# Mutating a minibinder against peptide deformylase

The binder covered a surface built largely from loops and short stretches of strand, where exposed backbone lay among nonpolar and acidic side chains. This surface belonged to peptide deformylase from Hyphomicrobiales, an enzyme that removes the formyl group from newly made proteins.

Target sequence: MTIRRILKFPHPDLRARAEVVTVFDDGLQQLVADLLDTMRDAPGIGITAPHVGVLKRVVVIELADGQGVRSYINPAIEWASDVLVRNMEGSVSMPGMNDEVERPAAIRIRYQDVSGTAQTQEADGLLAVCLQHEIDQLDGIFWLYRLSRLKRDRLIKRFEKQQRIQIA

Starting binder, 75 residues: KKLTKEELLKFLKRVAKDDRKEAEKLAIKLSKELGMKGIEKAAEIIMKKRGYEPYSEKFIELVWILSQLVKKEEQ

In silico complex, binder last:
């Protein structure tokens, strides 16, 4: 069990595009296990390898929906609905900050499991929101950049104030 | 795939455990006055009772569950 350091906004790796995983070995399995442990410790419901400074296309999600831990390697959105929904989002990399983001209500993704086997999944509800959020992170799109500039600037100011209080 | 009220209540039980009935009651009450901000306030109260501070993504999960339950109550 290894807890990795979660990078905090505005770390530049949170804006970097993650690389495709081409090698499906024990190192990948260890990375997935570490991400799960790190996410649970935060605690979070989703995390990516970039959140811990590893620029690889790896996502781990765990919702309390009874379906257990989900791991996605090289996930990509294949289809997204025209129906949009607004849901509260945040990140392990910006704790305490939340706002509503508008996203497609349903998606279909392609991905690989940890052994490299191709998979497809349809998602709606909270899972769809989490998948889109984490895939954005793999593309270097930190969630607050989905907000209007006014909302983003307010959140950044709140986060900076929060960080100064914690240090003090 | 839309969740039934029963499935949402099971989801809520996993997140809010013994505080689940208070969470639902607060969300319904506060949403009548404050809409979505009321649901957020209800989730904040429950998360603090459960020791998630500073909280981020567990708050999001509870807000989502409560918002879905409030929608079903309005039907």
């Amino acid at each position: 069990m290894t807890i990795r350091r979660i990078l905090k906004f505005p770390h530049p790796d949170l804006r970097a595009r993650a690389e495709v995983v081409t090698v499906f070995d024990d190192g990948l399995q260890q990375l997935v296990a570490d991400l799960l442990d790190t996410m649970r410790d935060a605690p979070g419901i989703g995390i990516t390898a970039p959140h811990v400074g590893v620029l690889k296309r790896v996502v781990v999600i765990e919702l309390a929906d009874g379906q257990g831990v989900r791991s996605y390697i090289n996930p990509a959105i294949e289809w997204a609905s025209d129906v949009l929904v607004r849901n509260m989002e945040g990140s392990v990399s910006m704790p305490g900050m939340n706002d509503e983001v508008e996203r497609p209500a349903a998606i279909r993704i392609r991905y690989q499991d940890v052994s490299g086997t191709a998979q497809t999944q349809e998602a709606d509800g909270l899972l769809a929101v989490c998948l889109q959020h984490e895939i954005d992170q793999l593309d270097g799109i930190f969630w607050l950049y989905r907000l209007s500039r006014l909302k983003r600037d307010r959140l950044i100011k709140r986060f900076e104030k929060q960080q100064r209080i914690q240090i003090a | 795939k839309k969740l039934t009220k029963e499935e949402l209540l099971k989801f809520l039980k996993r997140v809010a455990k013994d505080d689940r009935k208070e969470a639902e009651k607060l969300a319904i009450k506060l949403s009548k006055e404050l809409g979505m901000k009321g649901i957020e306030k209800a989730a904040e109260i429950i998360m603090k009772k459960r020791g998630y501070e500073p909280y981020s993504e567990k708050f999001i999960e509870l807000v989502w569950i409560l918002s879905q339950l409030v929608k079903k109550e309005e039907q």

Every structure and outcome here was computed, and no binding was measured. Each variant was made from the best design so far, called the parent sequence, and compared with it. Mutated residues always belong to the binder.

## Ser56 to Phe and Glu57 to Ala

This pair of mutations was expected to hurt badly. Glu57, in the binder's fourth helix, had hydrogen-bonded to the backbone of target Ile45, Gly46 and Val92, while the loop residue Ser56 grazed target Pro43. The variant had no reliable binding pose. Alanine cannot make those side-chain bonds, but the bulky phenylalanine may also have been responsible.

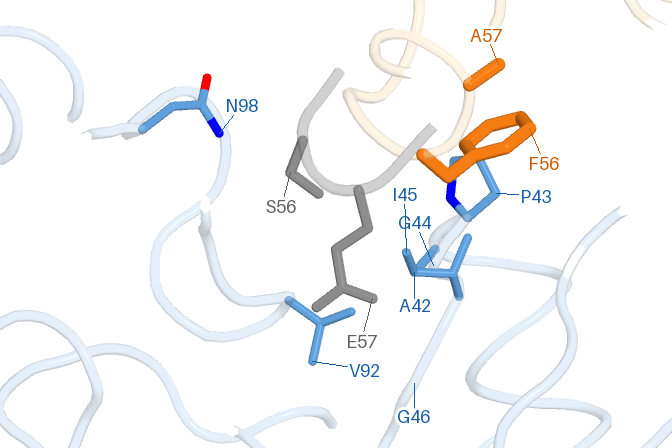
Ser56 to Phe and Glu57 to Ala overlaid on the parent's pose near target Pro43, Ile45 and Val92, with old side chains gray, new ones orange and target residues blue. In every panel, a dashed line is a polar contact in that particular model; only those that persist from model to model count as bonds in the text.

## Ser56 to Pro

The predicted effect of Ser56 to Pro was strongly negative. No dependable complex emerged, which the loss of serine's faint touch on target Pro43 hardly explained. Proline restricts the backbone, and that may have been awkward in this particular sequence.

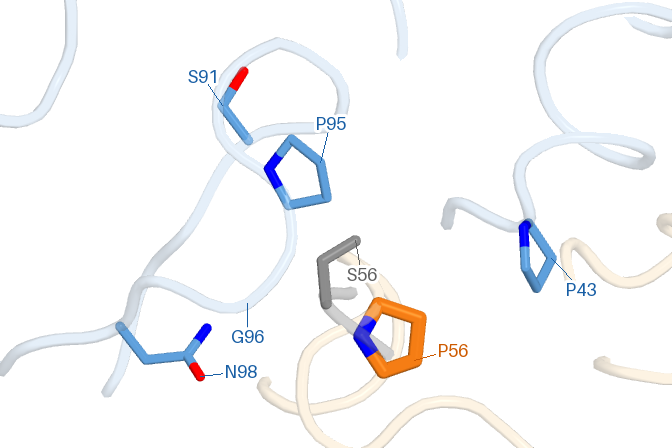
Ser56 to Pro overlaid on the parent's pose near target Pro43 and Pro95.

## Phe59 to Asn

With Phe59 changed to Asn, the binder was predicted to bind far more weakly. The ring, on the fourth helix, had rested against target Asn98, and the variant could not be placed with confidence. A small polar group may have been a poor substitute for nonpolar surface, either at the interface or within the binder.

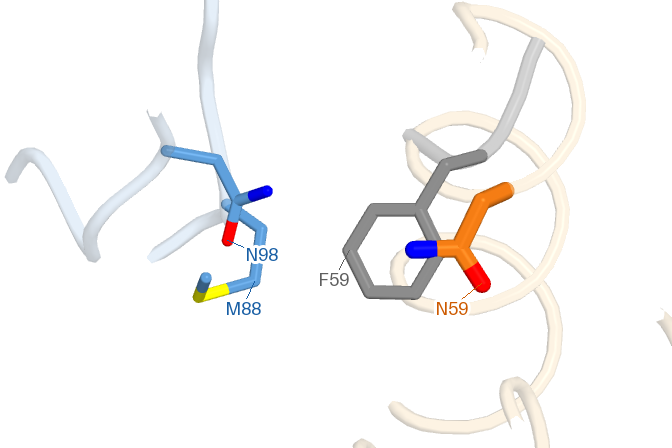
Phe59 to Asn, with target Met88 and Asn98.

## Phe11 to Gln and Glu53 to Ser

Together, these mutations were expected to help. In the first helix, Gln11 lay against target Ala64 and Asp65, as phenylalanine had. Loop position 53 made no lasting contact with either side chain. A polar amide may suit the neighborhood of an aspartate, but the contacts did not explain the gain or show which mutation supplied it. Both entered the parent sequence.

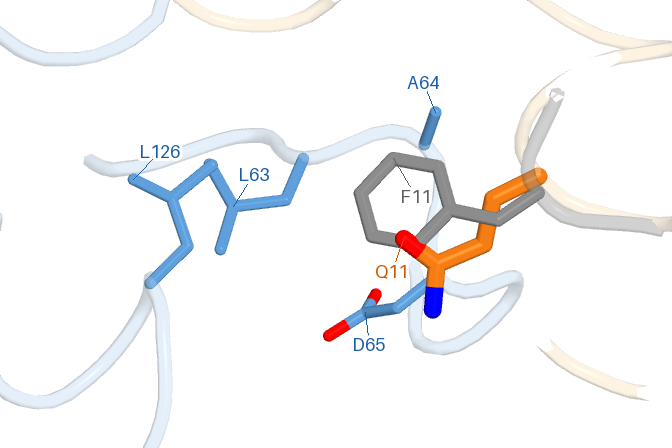
Phe11 to Gln beside target Ala64 and Asp65.

## Ile60 to Gln and Glu61 to Asp

Changing these fourth-helix neighbors was predicted to be very harmful. Ile60 had covered target Met88, Glu89 and Gly90. Glu61 had packed against target Ile45, Leu63, Ala64 and Leu126 and hydrogen-bonded to the Ala64 backbone. No credible pose remained, perhaps because glutamine was too polar, aspartate too short, or both.

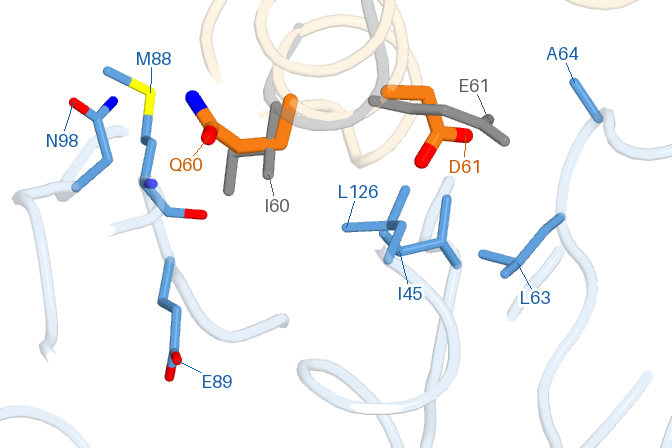
Ile60 to Gln and Glu61 to Asp overlaid on the parent's pose near target Ile45, Ala64 and Met88.

## Met36 to Ala and Glu61 to Met

This combination had a large negative predicted effect. Met36, in the third helix, had only brushed target Glu100, whereas Glu61 was closely engaged. Methionine has roughly glutamate's reach but cannot reproduce its bond to the target Ala64 backbone. That might explain why no convincing complex formed, although shrinking Met36 could have disturbed the binder's fold.

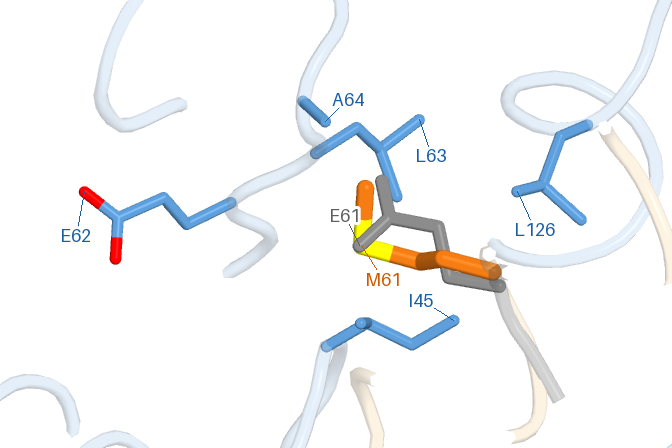
Glu61 to Met overlaid on the parent's pose near target Ile45, Leu63, Ala64 and Leu126.

## Ser56 to Trp

Tryptophan in place of Ser56 was expected to hurt severely. In the current parent, serine sat against target Pro43, and the variant had no trustworthy pose. The large indole probably lacked room there, consistent with the earlier variant carrying phenylalanine.

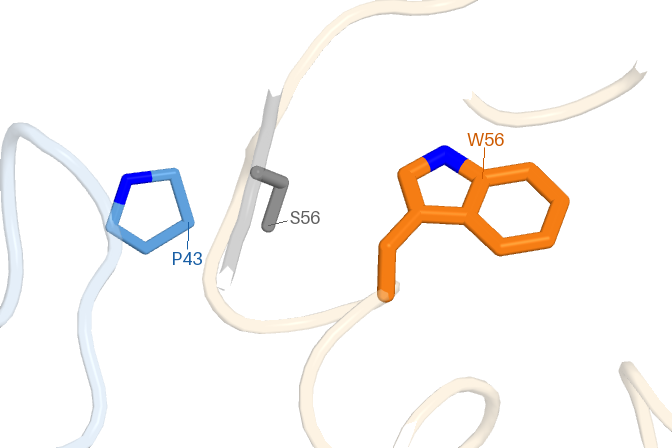
Ser56 to Trp overlaid on the parent's pose beside target Pro43.

## Glu40 to Ser and Ser56 to Lys

The double mutant was predicted to bind much more weakly. Glu40 had reached from the third helix to target Met88, and Ser56 had met target Pro43. The variant's placement was uncertain. Serine may have been too short at position 40, or lysine too long at position 56.

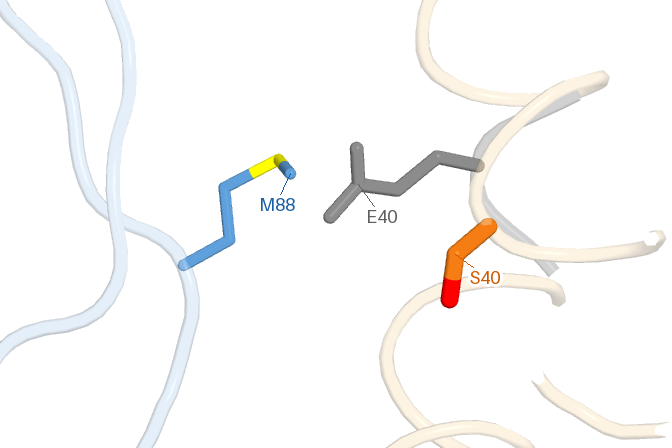
Glu40 to Ser overlaid on the parent's pose beside target Met88.

## Arg14 to Glu

Reversing the charge of Arg14 was predicted to be very harmful. The arginine, on the first helix, had packed against target Ala64 and hydrogen-bonded to its backbone. Glutamate kept no stable contact. Binder Gln11 also left target Ala64 and Asp65, and binder Tyr55 left target Gly96. Glutamate cannot donate arginine's hydrogen bond, and nearby Asp65 may have repelled it.

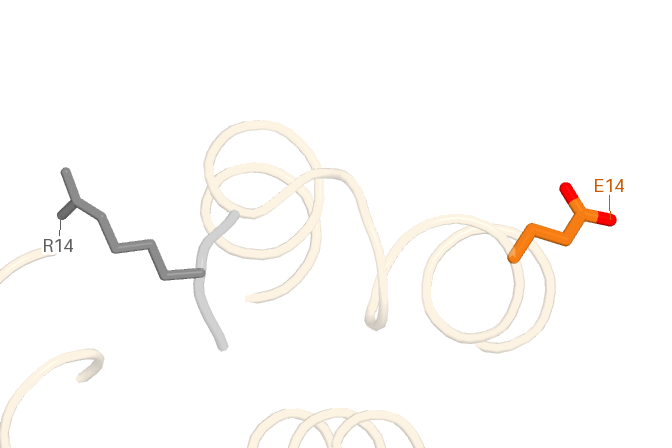
Arg14 to Glu, with the old binder overlaid on the new pose and no target residue close enough to draw.

## Arg14 to His and Val63 to Thr

These mutations were expected to hurt. His14 still touched target Ala64 but lost the backbone hydrogen bond, plausibly for lack of reach. On the fourth helix, Thr63 gave up valine's marginal contact with target Met88. The missing bond seemed the likelier cause, though the two effects were not separated.

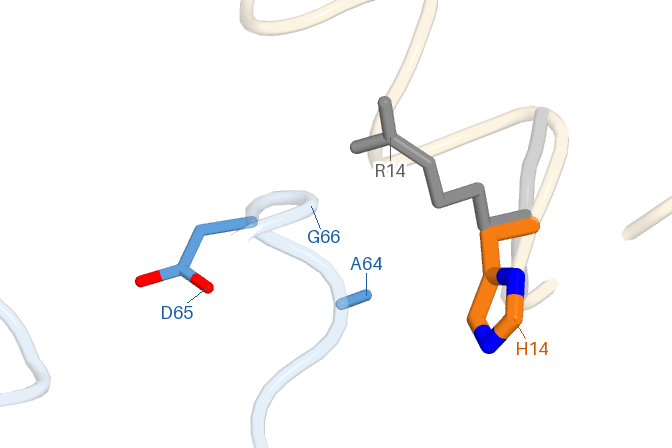
Arg14 to His near target Ala64, Asp65 and Gly66.

## Trp64 to Phe

For Trp64 to Phe, the predicted effect was negative. Both rings packed from the fourth helix against target Gly125 and Leu126, but only tryptophan hydrogen-bonded to target Asn87. This suggested that the indole NH added something an aromatic surface alone could not.

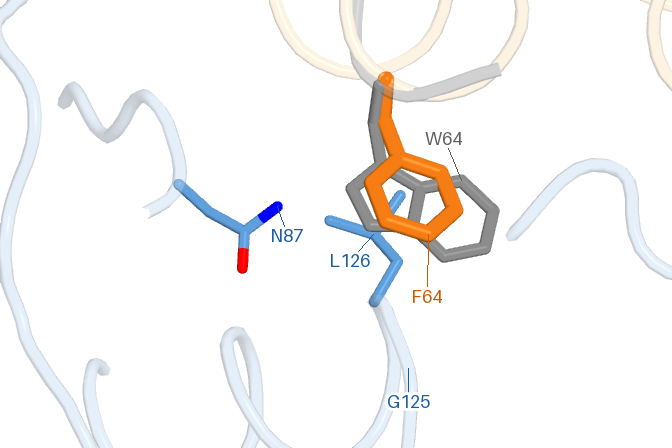
Trp64 to Phe, with target Asn87, Gly125 and Leu126.

## Glu57 to Tyr and Phe59 to Val

This pair was predicted to be harmless but no help, so the parent sequence stayed. Tyr57 exchanged glutamate's hydrogen bonds to the backbone of target Ile45 and Val92 for bonding to that of Gly90, and still packed against Gly44 and Ser91. Val59 lost the contact that phenylalanine made with target Met88 in this parent. Either both changes were tolerated, or one offset the other.

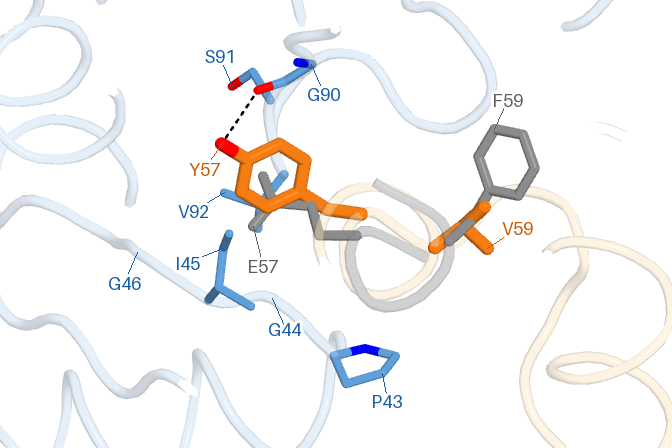
Glu57 to Tyr and Phe59 to Val, with target Gly44, Ile45, Gly90, Ser91 and Val92.

## Ser56 to Pro and Ile60 to Val

With these two mutations, the binder was predicted to bind more tightly. Pro56 stayed against target Pro43. Val60 kept target Met88 and Glu89, trading Gly90 for Ile45. Binder Pro54 gained contact with target Pro95 and Gln162, while some contacts of binder Tyr55, Glu57 and Phe59 lapsed and binder Glu40 approached the like-charged target Glu100.

Proline alone had fared very badly in the starting sequence, so its effect apparently depended on context. The smaller valine, or the earlier changes at positions 11 and 53, may have let the stiffer loop settle. Both mutations were carried forward.

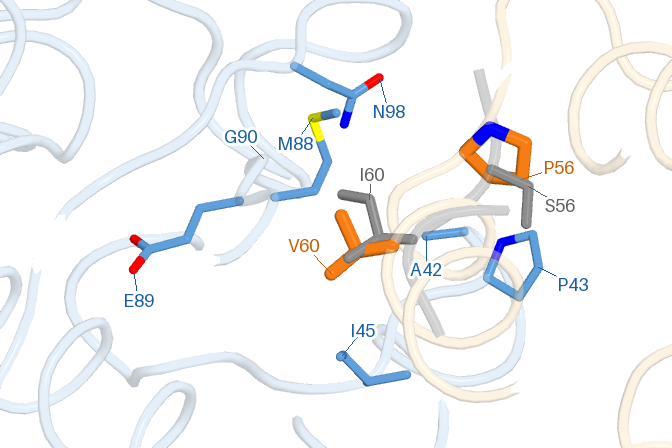
Ser56 to Pro and Ile60 to Val near target Pro43, Ile45, Met88 and Glu89.

## Glu40 to Asp and Phe59 to Val

Shortening both side chains was expected to hurt greatly. Position 40 lost target Met88, and position 59 lost target Asn98. The pose shifted, and binder Glu57 and Lys58 lost contacts with target Gly46, Val92 and Pro43. Val59 had been tolerated alongside Tyr57, which cast some suspicion on Asp40, but the parent differed and neither change was isolated.

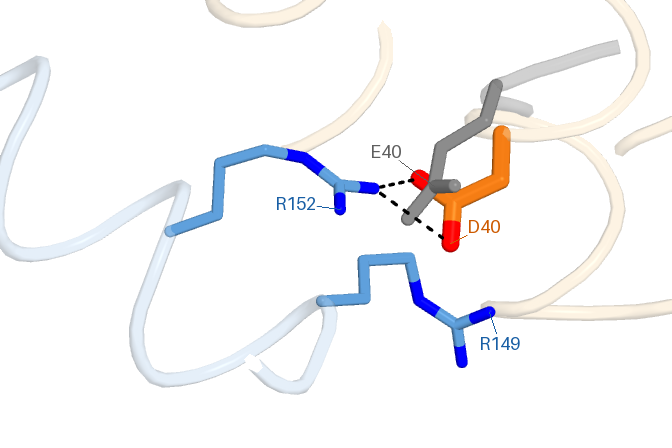
Glu40 to Asp, with the old binder overlaid on the new pose and target Arg149 and Arg152 drawn.

## Gln11 to Phe and Pro54 to Phe

The predicted effect of these two phenylalanines was sharply negative. Gln11 had contacted target Ala64 and Asp65, and the loop residue Pro54 had fitted against target Pro95 and Gln162. No reliable pose was found. Since the starting design had bound in the model with Phe11, crowding or lost rigidity at position 54 seemed the more likely cause.

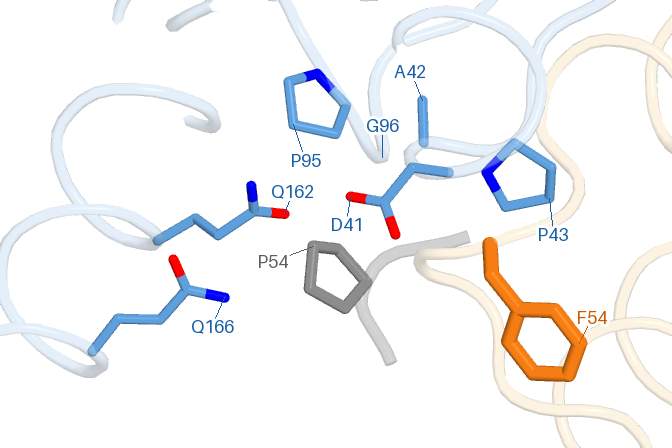
Pro54 to Phe overlaid on the parent's pose near target Pro43, Pro95 and Gln162.

## Glu57 to Gln

Replacing Glu57 with Gln was predicted to be helpful. Glutamate had hydrogen-bonded to the backbone of target Ile45 and Gly46 but sat close to the negative charge of target Glu134. Glutamine kept those bonds and added bonding to the target Gly90 backbone, though it lost packing on Ile45 and the main-chain bond to Pro43. The neutral amide probably relieved repulsion while offering a hydrogen-bond donor. Gln57 joined the parent sequence.

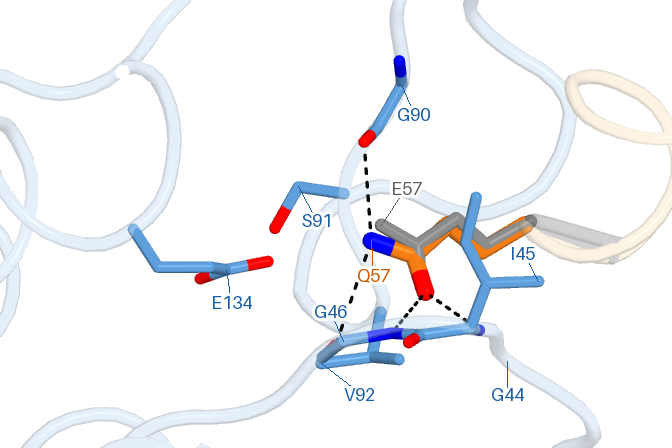
Glu57 to Gln among target Ile45, Gly46, Gly90 and Glu134.

## Arg14 to Glu and Val60 to Leu

This variant was predicted to bind more weakly. Glu14 touched target Ala64 but lacked arginine's hydrogen bond. Leu60 extended valine's packing to target Gly90 and Asn98, and binder Val63 reached target Met88, while binder Gln57 slipped off target Ser91. The added packing did not rescue the variant, and the earlier result for Glu14 alone made it the main suspect.

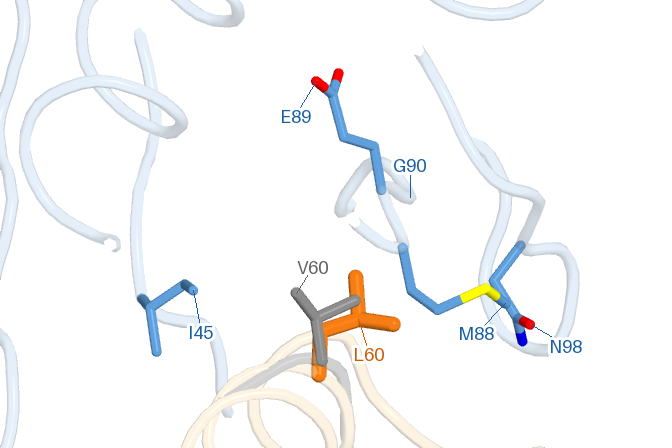
Val60 to Leu near target Met88, Glu89, Gly90 and Asn98.

## Glu7 to Ala and Tyr52 to Ala

These truncations were expected to do considerable harm. Glu7, in the first helix, had only skimmed target Asp65, while the loop residue Tyr52 had packed against target Pro43. Neither alanine held a contact. Binder Pro54, Gln57 and Lys58 also lost interactions with target Gln162, Ser91 and Pro43, respectively. The tyrosine ring may have steadied this whole segment, although it was not tested alone.

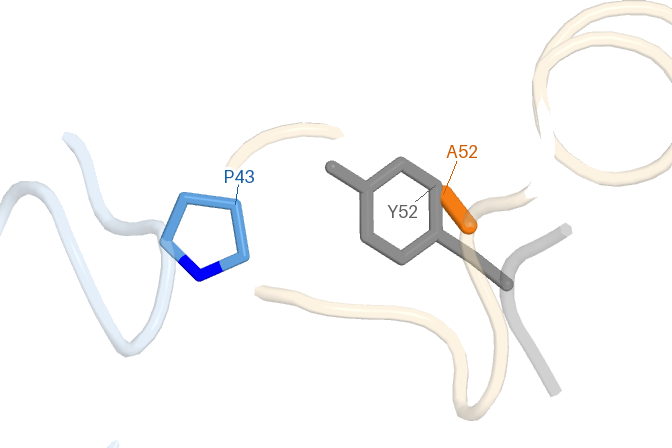
Tyr52 to Ala beside target Pro43.

## The best design

The best design carried Phe11 to Gln, Glu53 to Ser, Ser56 to Pro, Glu57 to Gln and Ile60 to Val. It was predicted to bind far more tightly than the start, with a confidently modelled interface.

Final sequence: KKLTKEELLKQLKRVAKDDRKEAEKLAIKLSKELGMKGIEKAAEIIMKKRGYSPYPQKFVELVWILSQLVKKEEQ

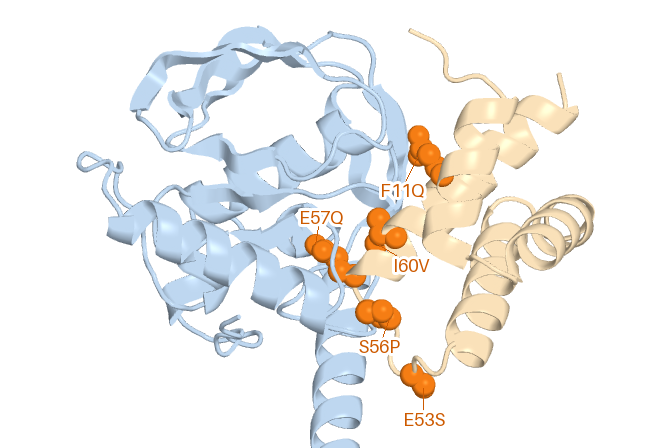
The whole final complex, with the target pale blue, the binder pale orange and side chains that differ from the start as orange spheres.

## What the target wanted from a binder

The binder's fourth helix carried most of the interface. The predictions favored a neutral hydrogen-bonding side chain at position 57, where glutamine met the backbone of target Ile45, Gly46 and Gly90. They also favored Trp64 for its bond to target Asn87, and retained Phe59 against target Asn98. Paired mutations pointed, less certainly, to a compact nonpolar residue at position 60 on target Met88 and a full-length glutamate at position 61 reaching target Ala64.

Around that helix, the predictions favored Arg14 as a long, positive donor to the target Ala64 backbone. The best design also kept Gln11 beside target Asp65, Glu40 on target Met88, Tyr52 on target Pro43 and Pro54 on target Pro95. Pro56 was favored only in a sequence that included Val60.

The predictions argued against bulky residues at position 56, an acid at position 14, asparagine at position 59 and negative charge near target Glu134. With less certainty, they also disfavored a large ring at position 54 and shorter side chains at positions 40, 52 and 61.